Researcher: A glutamate on one helix of the target, a bacterial carboxymuconolactone decarboxylase family protein, sits among greasy binder side chains and pairs with an arginine.

The target sequence is: MATTIPAHRLQLPEVAPRQYGAVARLSAANPLDPALGDLIDIRASQINGCAFCLDMHWKEAKERGETDERLYMIAAWREATCYDARERAAFALTEAVTLIADGGVPDDVWAQVEDEFDPEEIGALLFGIATINVYNRLNVAVQTEPGHYVPGMFA

The starting 93-residue minibinder is: GKKYSYDFKELEEDDLAVLVQFLFYRAQYILGNKKLREKAEELSKKIRDGEVTALEAGKEFVRAIAEAAKNGEVDKKNAEEAIELILDVIENR

The predicted pose of the binder on its target:
Amino acid sequence: MATTIPAHRLQLPEVAPRQYGAVARLSAANPLDPALGDLIDIRASQINGCAFCLDMHWKEAKERGETDERLYMIAAWREATCYDARERAAFALTEAVTLIADGGVPDDVWAQVEDEFDPEEIGALLFGIATINVYNRLNVAVQTEPGHYVPGMFA
Amino acid sequence: GKKYSYDFKELEEDDLAVLVQFLFYRAQYILGNKKLREKAEELSKKIRDGEVTALEAGKEFVRAIAEAAKNGEVDKKNAEEAIELILDVIENR
């Protein structure tokens, strides 16, 4: 039986180091709470099917102290009872922005976000979601090999 | 194999730092050795904290890989591959 594991196509940091570096600096400039950032990174990575990003951010979240329960329930956050109102608003925004072509960000999602976050925090959320979506798209496109991340390697 | 040859001499420290940390990630995976993985993490953190430059860290990691290979702690072919990844980027500086 032939292998079903995709082969890594291109090492983007080696062929486009300035562009890759610019994305890294955009990410580093974001004042978003790192624990909240882990949650949105994981949710976006699940939606976009980016195994590399999912492996990385799950491991970073665990290193930062996230429980197994809170991690494995992210995909079902709407029904889970272990997230607070701010986290739920962040999940709703993450899904709407990640799936932007489905209808943008609905007014009720935006209102939910405004109830929990001030304008500066909303800016941080939007850039955090956009940034993980950049990484998701790039890593999926080049089929970056997943499963080998070690906490602390990039952050 | 190489598919693209970028002139890394012109790369600014901030961009070189990101690239070198990525190379440490790839190198530690090729090597499969716990001590070298921990060294890669240490050096990556020092780069981010401004304690060393990417060039200094790259040279240090190459030396650690070479020593591990000399001592039989890693496969010599894997060590050669990992060293080449790093040197291809830092040697032109």
């Amino acid at each position: 039986m032939a292998t079903t594991i995709p082969a890594h196509r291109l090492q983007l940091p080696e062929v486009a180091p300035r562009q890759y570096g610019a994305v890294a600096r955009l990410s580093a400039a974001n004042p978003l709470d790192p624990a909240l950032g882990d949650l949105i990174d994981i949710r976006a990575s699940q939606i976009n099917g980016c195994a590399f990003c999912l492996d990385m951010h799950w491991k970073e979240a665990k290193e930062r102290g996230e429980t197994d329960e809170r991690l494995y329930m992210i995909a079902a956050w709407r029904e889970a009872t272990c997230y607070d109102a701010r986290e739920r608003a962040a999940f709703a925004l993450t899904e709407a922005v990640t799936l932007i072509a489905d209808g943008g960000v609905p007014d009720d999602v935006w209102a939910q976000v405004e109830d929990e976050f001030d304008p500066e925090e909303i800016g941080a959320l939007l850039f955090g979601i956009a940034t993980i979506n950049v990484y998701n798209r790039l890593n999926v496109a080049v089929q970056t090999e997943p499963g080998h991340y070690v906490p602390g390697m990039f952050a | 194999g190489k598919k693209y040859s970028y002139d890394f001499k012109e790369l600014e420290e901030d961009d070189l730092a990101v690239l070198v940390q990525f190379l440490f990630y790839r190198a530690q995976y090729i090597l499969g050795n716990k001590k070298l993985r921990e060294k890669a993490e240490e050096l990556s953190k020092k780069i981010r904290d401004g304690e060393v430059t990417a060039l200094e860290a790259g040279k240090e990691f190459v030396r650690a890989i070479a020593e591990a290979a000399k001592n039989g702690e890693v496969d010599k072919k894997n060590a050669e591959e990992a060293i080449e990844l790093i040197l291809d980027v830092i040697e032109n500086r």

What lies around that glutamate?

Modeller: That is target Glu14. Its helix meets the binder's opening loop and first helix, while the target's C-terminal loop meets the first and second helices. None of these binders has been made or assayed; structures and outcomes alike are computed.

Researcher: Binder Leu11, in the opening loop, rests against target Pro17 and Arg18. Is L11M harmful or helpful?

Modeller: Very harmful, the predictions suggest. No reliable bound arrangement emerges, so I can only infer that leucine's shape matters.

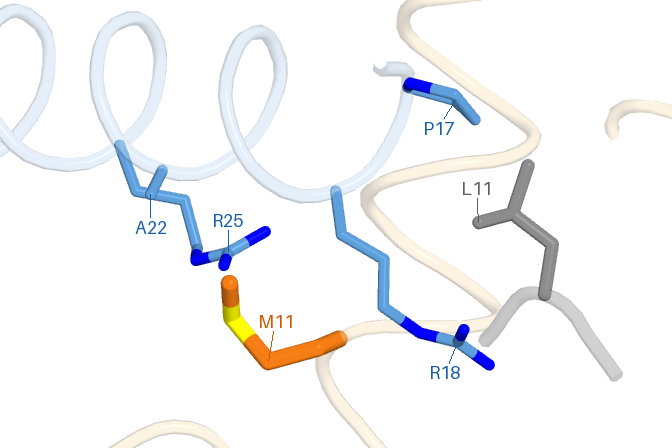
L11M overlaid on the earlier pose, with the old side chain gray, the new one orange, and target Pro17, Arg18, Ala22 and Arg25 blue. Dashes in these pictures mark polar contacts in a single prediction; some don't hold up in repeat predictions, and the text doesn't count them.

Researcher: Binder Arg26, on the first helix, touches target Gln11 and forms a salt bridge with Glu14. How does R26S affect the bound state?

Modeller: It is predicted to be destabilised, and the pose becomes uncertain. Short, uncharged serine presumably cannot replace that bridge.

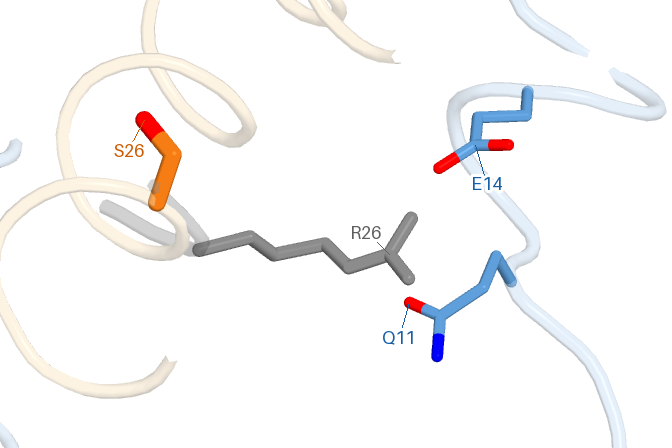
R26S overlaid on the earlier pose, beside target Gln11 and Glu14.

Researcher: Binder Phe8, in the loop, lies against target Glu14 and Pro17, while first-helix Gln21 grazes target Met153 and Phe154. Is F8Y+Q21K neutral for binding?

Modeller: No, it's predicted to be beneficial, and becomes the baseline, the design that further swaps build on and are judged against. Tyr8 keeps its packing and hydrogen-bonds to target Glu14's backbone. Lys21 meets target Phe154 and bonds to Ala155's backbone. Either swap could be responsible, and other contacts shift too.

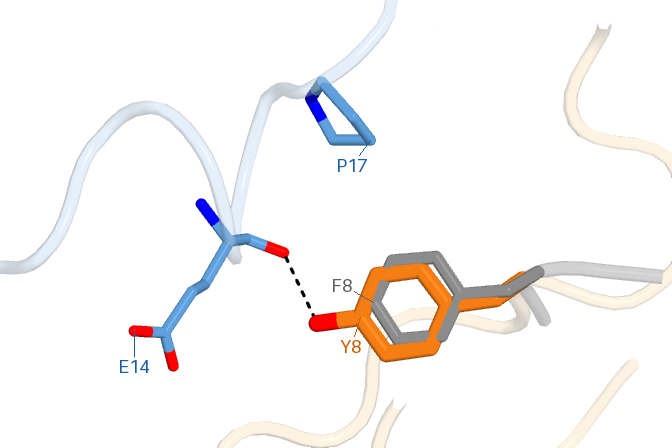
F8Y beside target Glu14 and Pro17.

Researcher: On the binder's first helix, Leu19 covers target Pro13 and Glu14, and Lys21 holds the target's tail. What verdict would you give L19D+K21Y?

Modeller: Unfavourable; predicted binding falls sharply, with no dependable pose. Aspartate may repel target Glu14, and tyrosine may forfeit lysine's bond, but the effects cannot be separated.

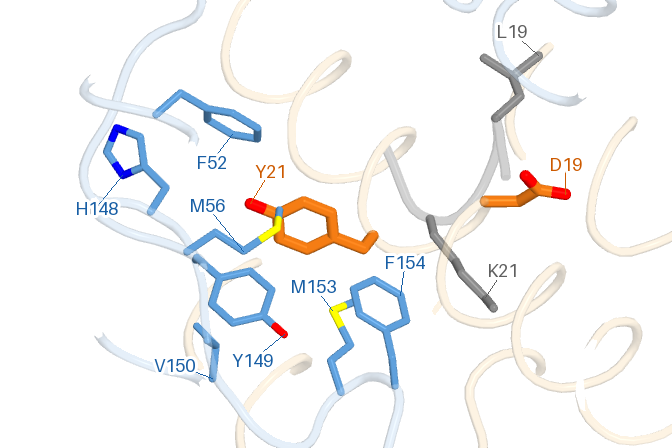
L19D+K21Y, with target residues including Phe52, His148, Met153 and Phe154.

Researcher: Is L19F alone, at that same Pro13 and Glu14 patch of the target, harmful or helpful?

Modeller: Harmful, by prediction. Phe19 touches the same residues, but binder Leu23 loses contact with target Glu14, perhaps crowded out by the ring.

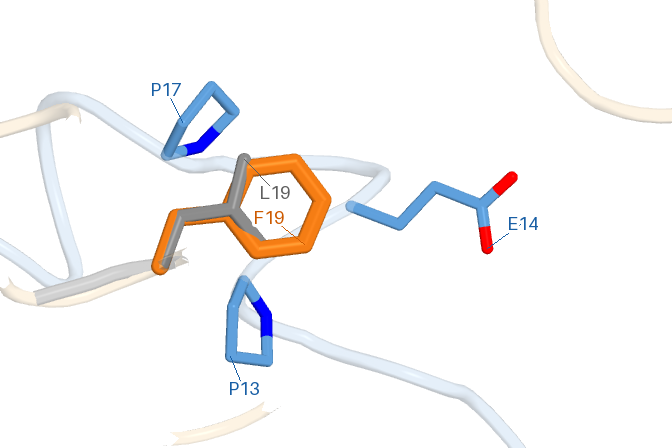
L19F beside target Pro13, Glu14 and Pro17.

Researcher: On the binder's first helix, Asp15 pairs with target Arg25, and Phe22 sits against target Gln11 and Pro13. What does D15F+F22I do to the bound state?

Modeller: The modelled complex is greatly destabilised, with no convincing placement. Losing the salt bridge, the ring at 22, or both could explain it.

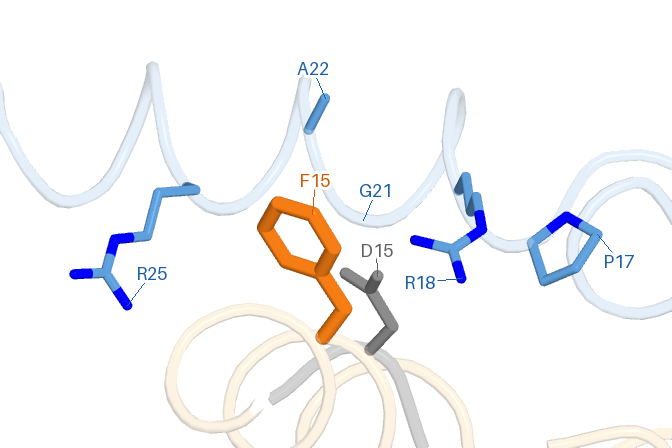
D15F near target Pro17, Arg18, Gly21 and Arg25.

Researcher: Back at binder Leu11, by target Pro17, is L11F a neutral change?

Modeller: No, it's predicted to be highly detrimental, and the binder cannot be placed reliably. With methionine also failing, greasiness alone seems insufficient.

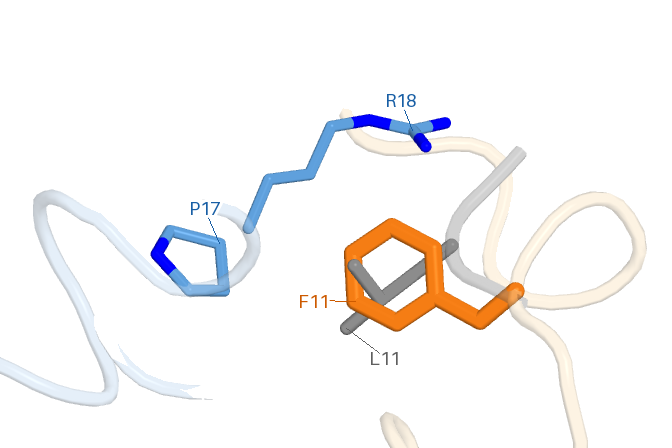
L11F beside target Pro17 and Arg18.

Researcher: What is your verdict on F22W, enlarging the binder ring that meets target Gln11 and Pro13?

Modeller: Favourable; predicted binding goes up, and this mutant becomes the baseline. Trp22 hydrogen-bonds to target Gln11 and Glu14 and nestles against Pro13, Glu14, Phe52 and Phe154. Its broad ring, with an NH donor, probably ties the target's helix and tail into one binding surface.

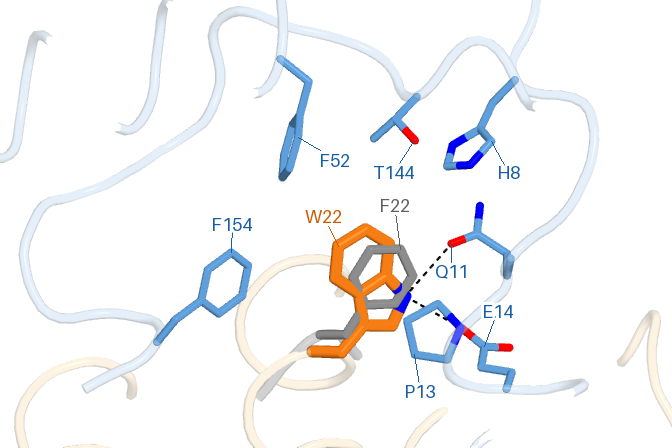
F22W among target Gln11, Pro13, Glu14, Phe52 and Phe154.

Researcher: On the binder's second helix, Arg37 touches target Val150, and Lys45 skims target Gly152 and Ala155. Is R37Q+K45Y harmful or helpful?

Modeller: Helpful, as computed, so both carry forward. Gln37 still meets target Val150, and Tyr45 settles against Gly152 and Ala155. Closer packing or less positive charge might help, but this mutant isolates neither swap.

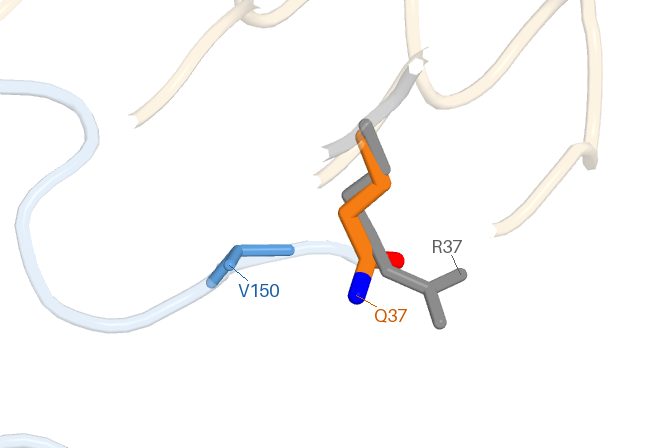
R37Q beside target Val150.

Researcher: Binder Leu11 sits by target Pro17, while second-helix Ser44 touches target Met153 and hydrogen-bonds to its backbone. How would you characterise the bound state with L11E+S44M?

Modeller: Severely destabilised in the prediction, with no trustworthy pose. Glutamate puts charge on a greasy contact, and methionine lacks serine's hydroxyl. Since other Leu11 swaps fail alone, the cost of S44M is unknown.

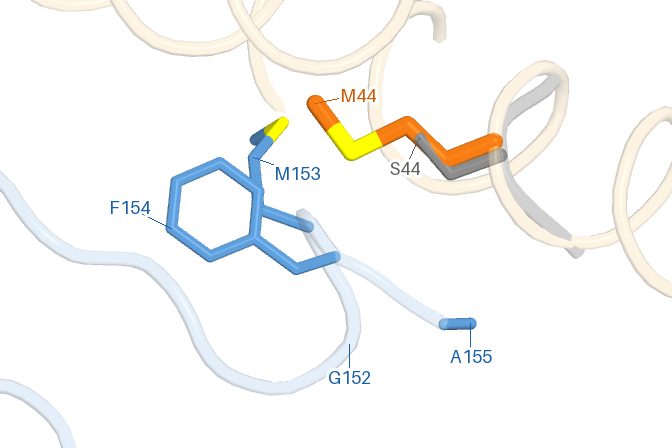
S44M overlaid on the earlier pose, beside target Gly152, Met153, Phe154 and Ala155.

Researcher: Binder Asp14, early in the first helix, only brushes target Arg25. Is D14Q neutral?

Modeller: Yes, neutral in the model, so the baseline stands. Gln14 leans on target Arg25, but that peripheral contact seems to add little.

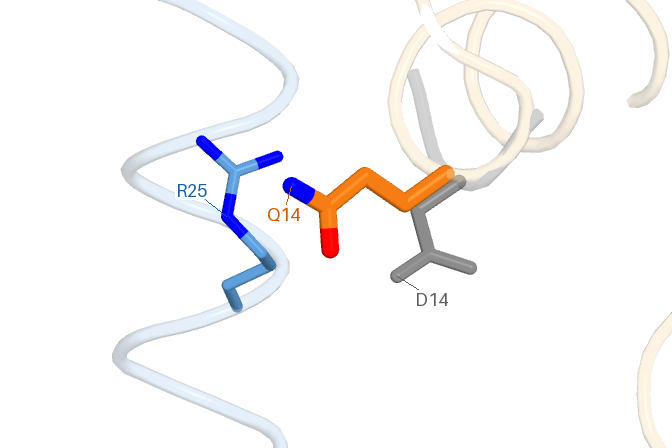
D14Q beside target Arg25.

Researcher: Binder Tyr6, in the loop, touches target Pro17 and hydrogen-bonds to Arg18. Your verdict on Y6V?

Modeller: Neutral; predicted binding is about flat, and Tyr6 stays. Val6 contacts target Val15 and Pro17, which may offset the lost bond.

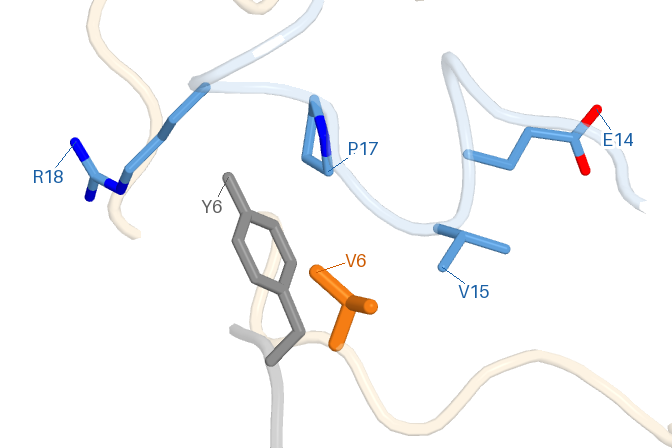
Y6V near target Glu14, Val15, Pro17 and Arg18.

Researcher: Binder Glu41, on the second helix, now rests on target Gly152. Is E41V harmful or helpful?

Modeller: Helpful, the model indicates, and it joins the baseline. Val41 contacts target Val150, Gly152 and Met153, a largely nonpolar stretch that probably suits valine better than a carboxylate.

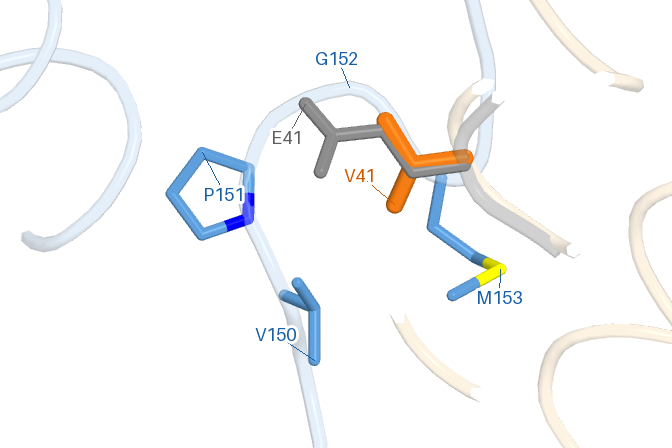
E41V beside target Val150, Pro151, Gly152 and Met153.

Researcher: Late in the binder's first helix, Gln28 bonds to target His148's backbone and touches Met153. Binder Tyr29 bonds to target Glu145 and lies against it and His148. How does Q28T+Y29I affect the bound state?

Modeller: It is predicted to be stabilised, and both swaps are kept. Yet Thr28 hardly reaches target Met153, Ile29 retains only His148, and both hydrogen bonds vanish. The contacts don't explain this gain.

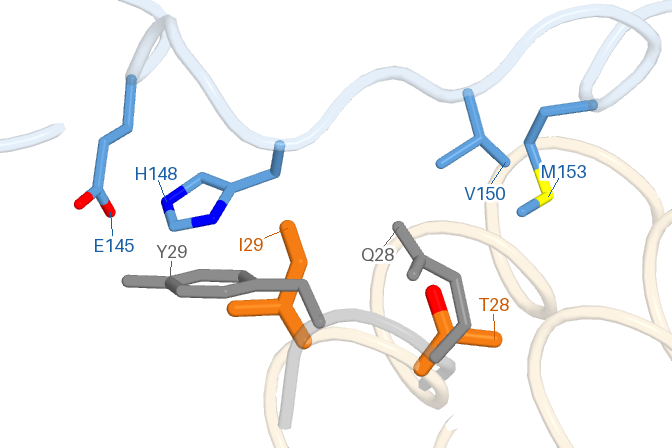
Q28T+Y29I near target Glu145, His148, Val150 and Met153.

Researcher: Binder Tyr45 lies against target Gly152 and Ala155. Is reverting it, Y45K, neutral?

Modeller: Yes, computed binding is about the same, and Tyr45 stays. Lysine scarcely reaches those residues, so their packing looks dispensable. That hints that R37Q drives the earlier paired gain, though the background differs.

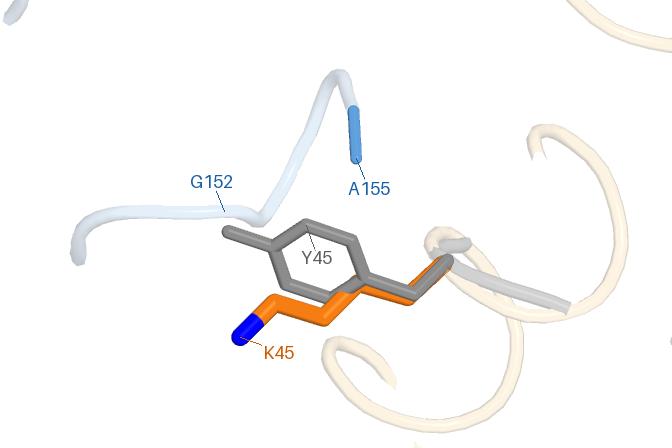
Y45K beside target Gly152 and Ala155.

Researcher: What verdict would you give D15K, reversing the binder charge that pairs with target Arg25?

Modeller: Unfavourable; expected binding goes down. Lys15 lies against target Pro17 and Arg18, and binder Asp14 takes over the bridge, while binder Tyr4 loses its packing on target Gln11, Glu14 and Val15. The substitute bridge apparently cannot make up for the disturbance.

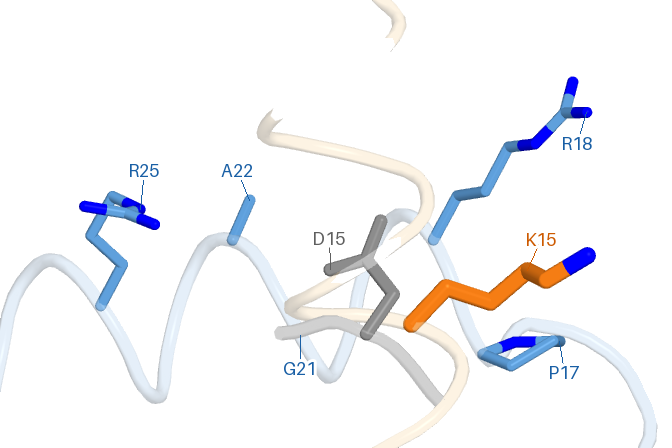
D15K near target Pro17, Arg18, Gly21 and Arg25.

Researcher: Is D14E, lengthening the binder aspartate that just reaches target Arg25, harmful or helpful?

Modeller: Neither, by prediction, so the baseline is unchanged. The new glutamate rests against target Arg25, like glutamine here, seemingly to little effect.

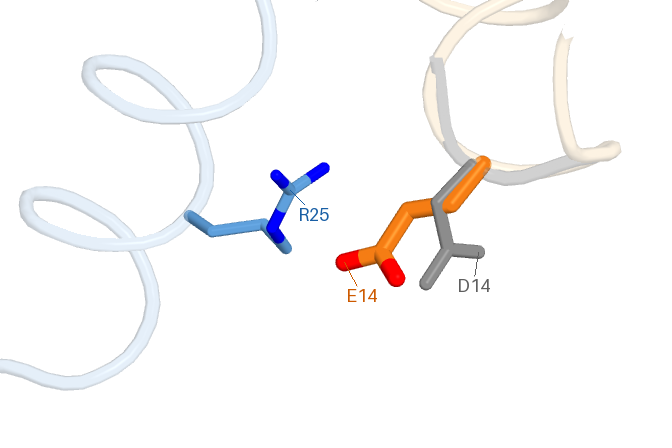
D14E beside target Arg25.

Researcher: Binder Trp22 bonds to target Gln11 and Glu14 and also touches His8, Pro13, Phe52 and Phe154. A turn along, binder Tyr25 meets target Phe52, His148, Met153 and Phe154. How does the bound state fare with W22Y+Y25T?

Modeller: It is destabilised in the model. Tyr22 keeps its bond to target Gln11 and contacts Pro13 and Glu14, while Thr25 reaches only target Met153 and Phe154. Neither touches target Phe52, so lost aromatic packing is a plausible cause, though each swap's share is unclear.

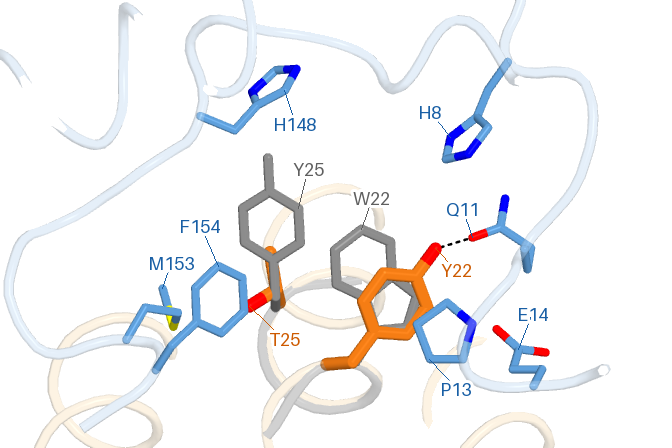
W22Y+Y25T among target Gln11, Pro13, Glu14, His148, Met153 and Phe154.

Researcher: Which design ranks best overall?

Modeller: The one carrying F8Y+Q21K+F22W+Q28T+Y29I+R37Q+E41V+K45Y, predicted to bind far better than the start, with a confidently modelled interface.

Its sequence is: GKKYSYDYKELEEDDLAVLVKWLFYRATIILGNKKLQEKAVELSYKIRDGEVTALEAGKEFVRAIAEAAKNGEVDKKNAEEAIELILDVIENR

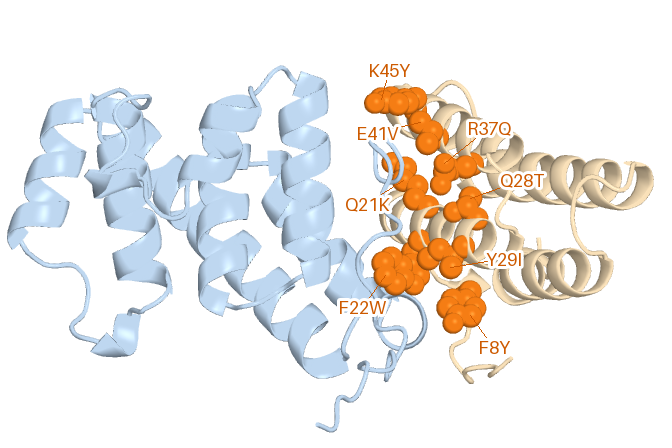
The final complex, with the target pale blue, the binder pale orange and side chains differing from the start as orange spheres.

Researcher: What does this target want from a binder?

Modeller: The predictions favour tryptophan at binder position 22, spanning target Pro13, Glu14, Phe52 and Phe154, probably supported by binder Tyr25. Along the target's helix, they favour leucines at binder positions 11 and 19, plus complementary charges: binder Arg26 for target Glu14, and binder Asp15 for target Arg25.

Against the target's tail, they favour nonpolar valine at binder position 41. Binder Tyr8 and Lys21, both bonding to target backbone, are supported only as a pair, as are Thr28 and Ile29, and Gln37 only indirectly. Binder positions 6, 14 and 45 tolerate the swaps tried.

The predictions argue against replacing binder Leu11, enlarging Leu19, shrinking the central aromatics together or removing either salt bridge. Extra contact at the rim does not by itself promise better predicted binding.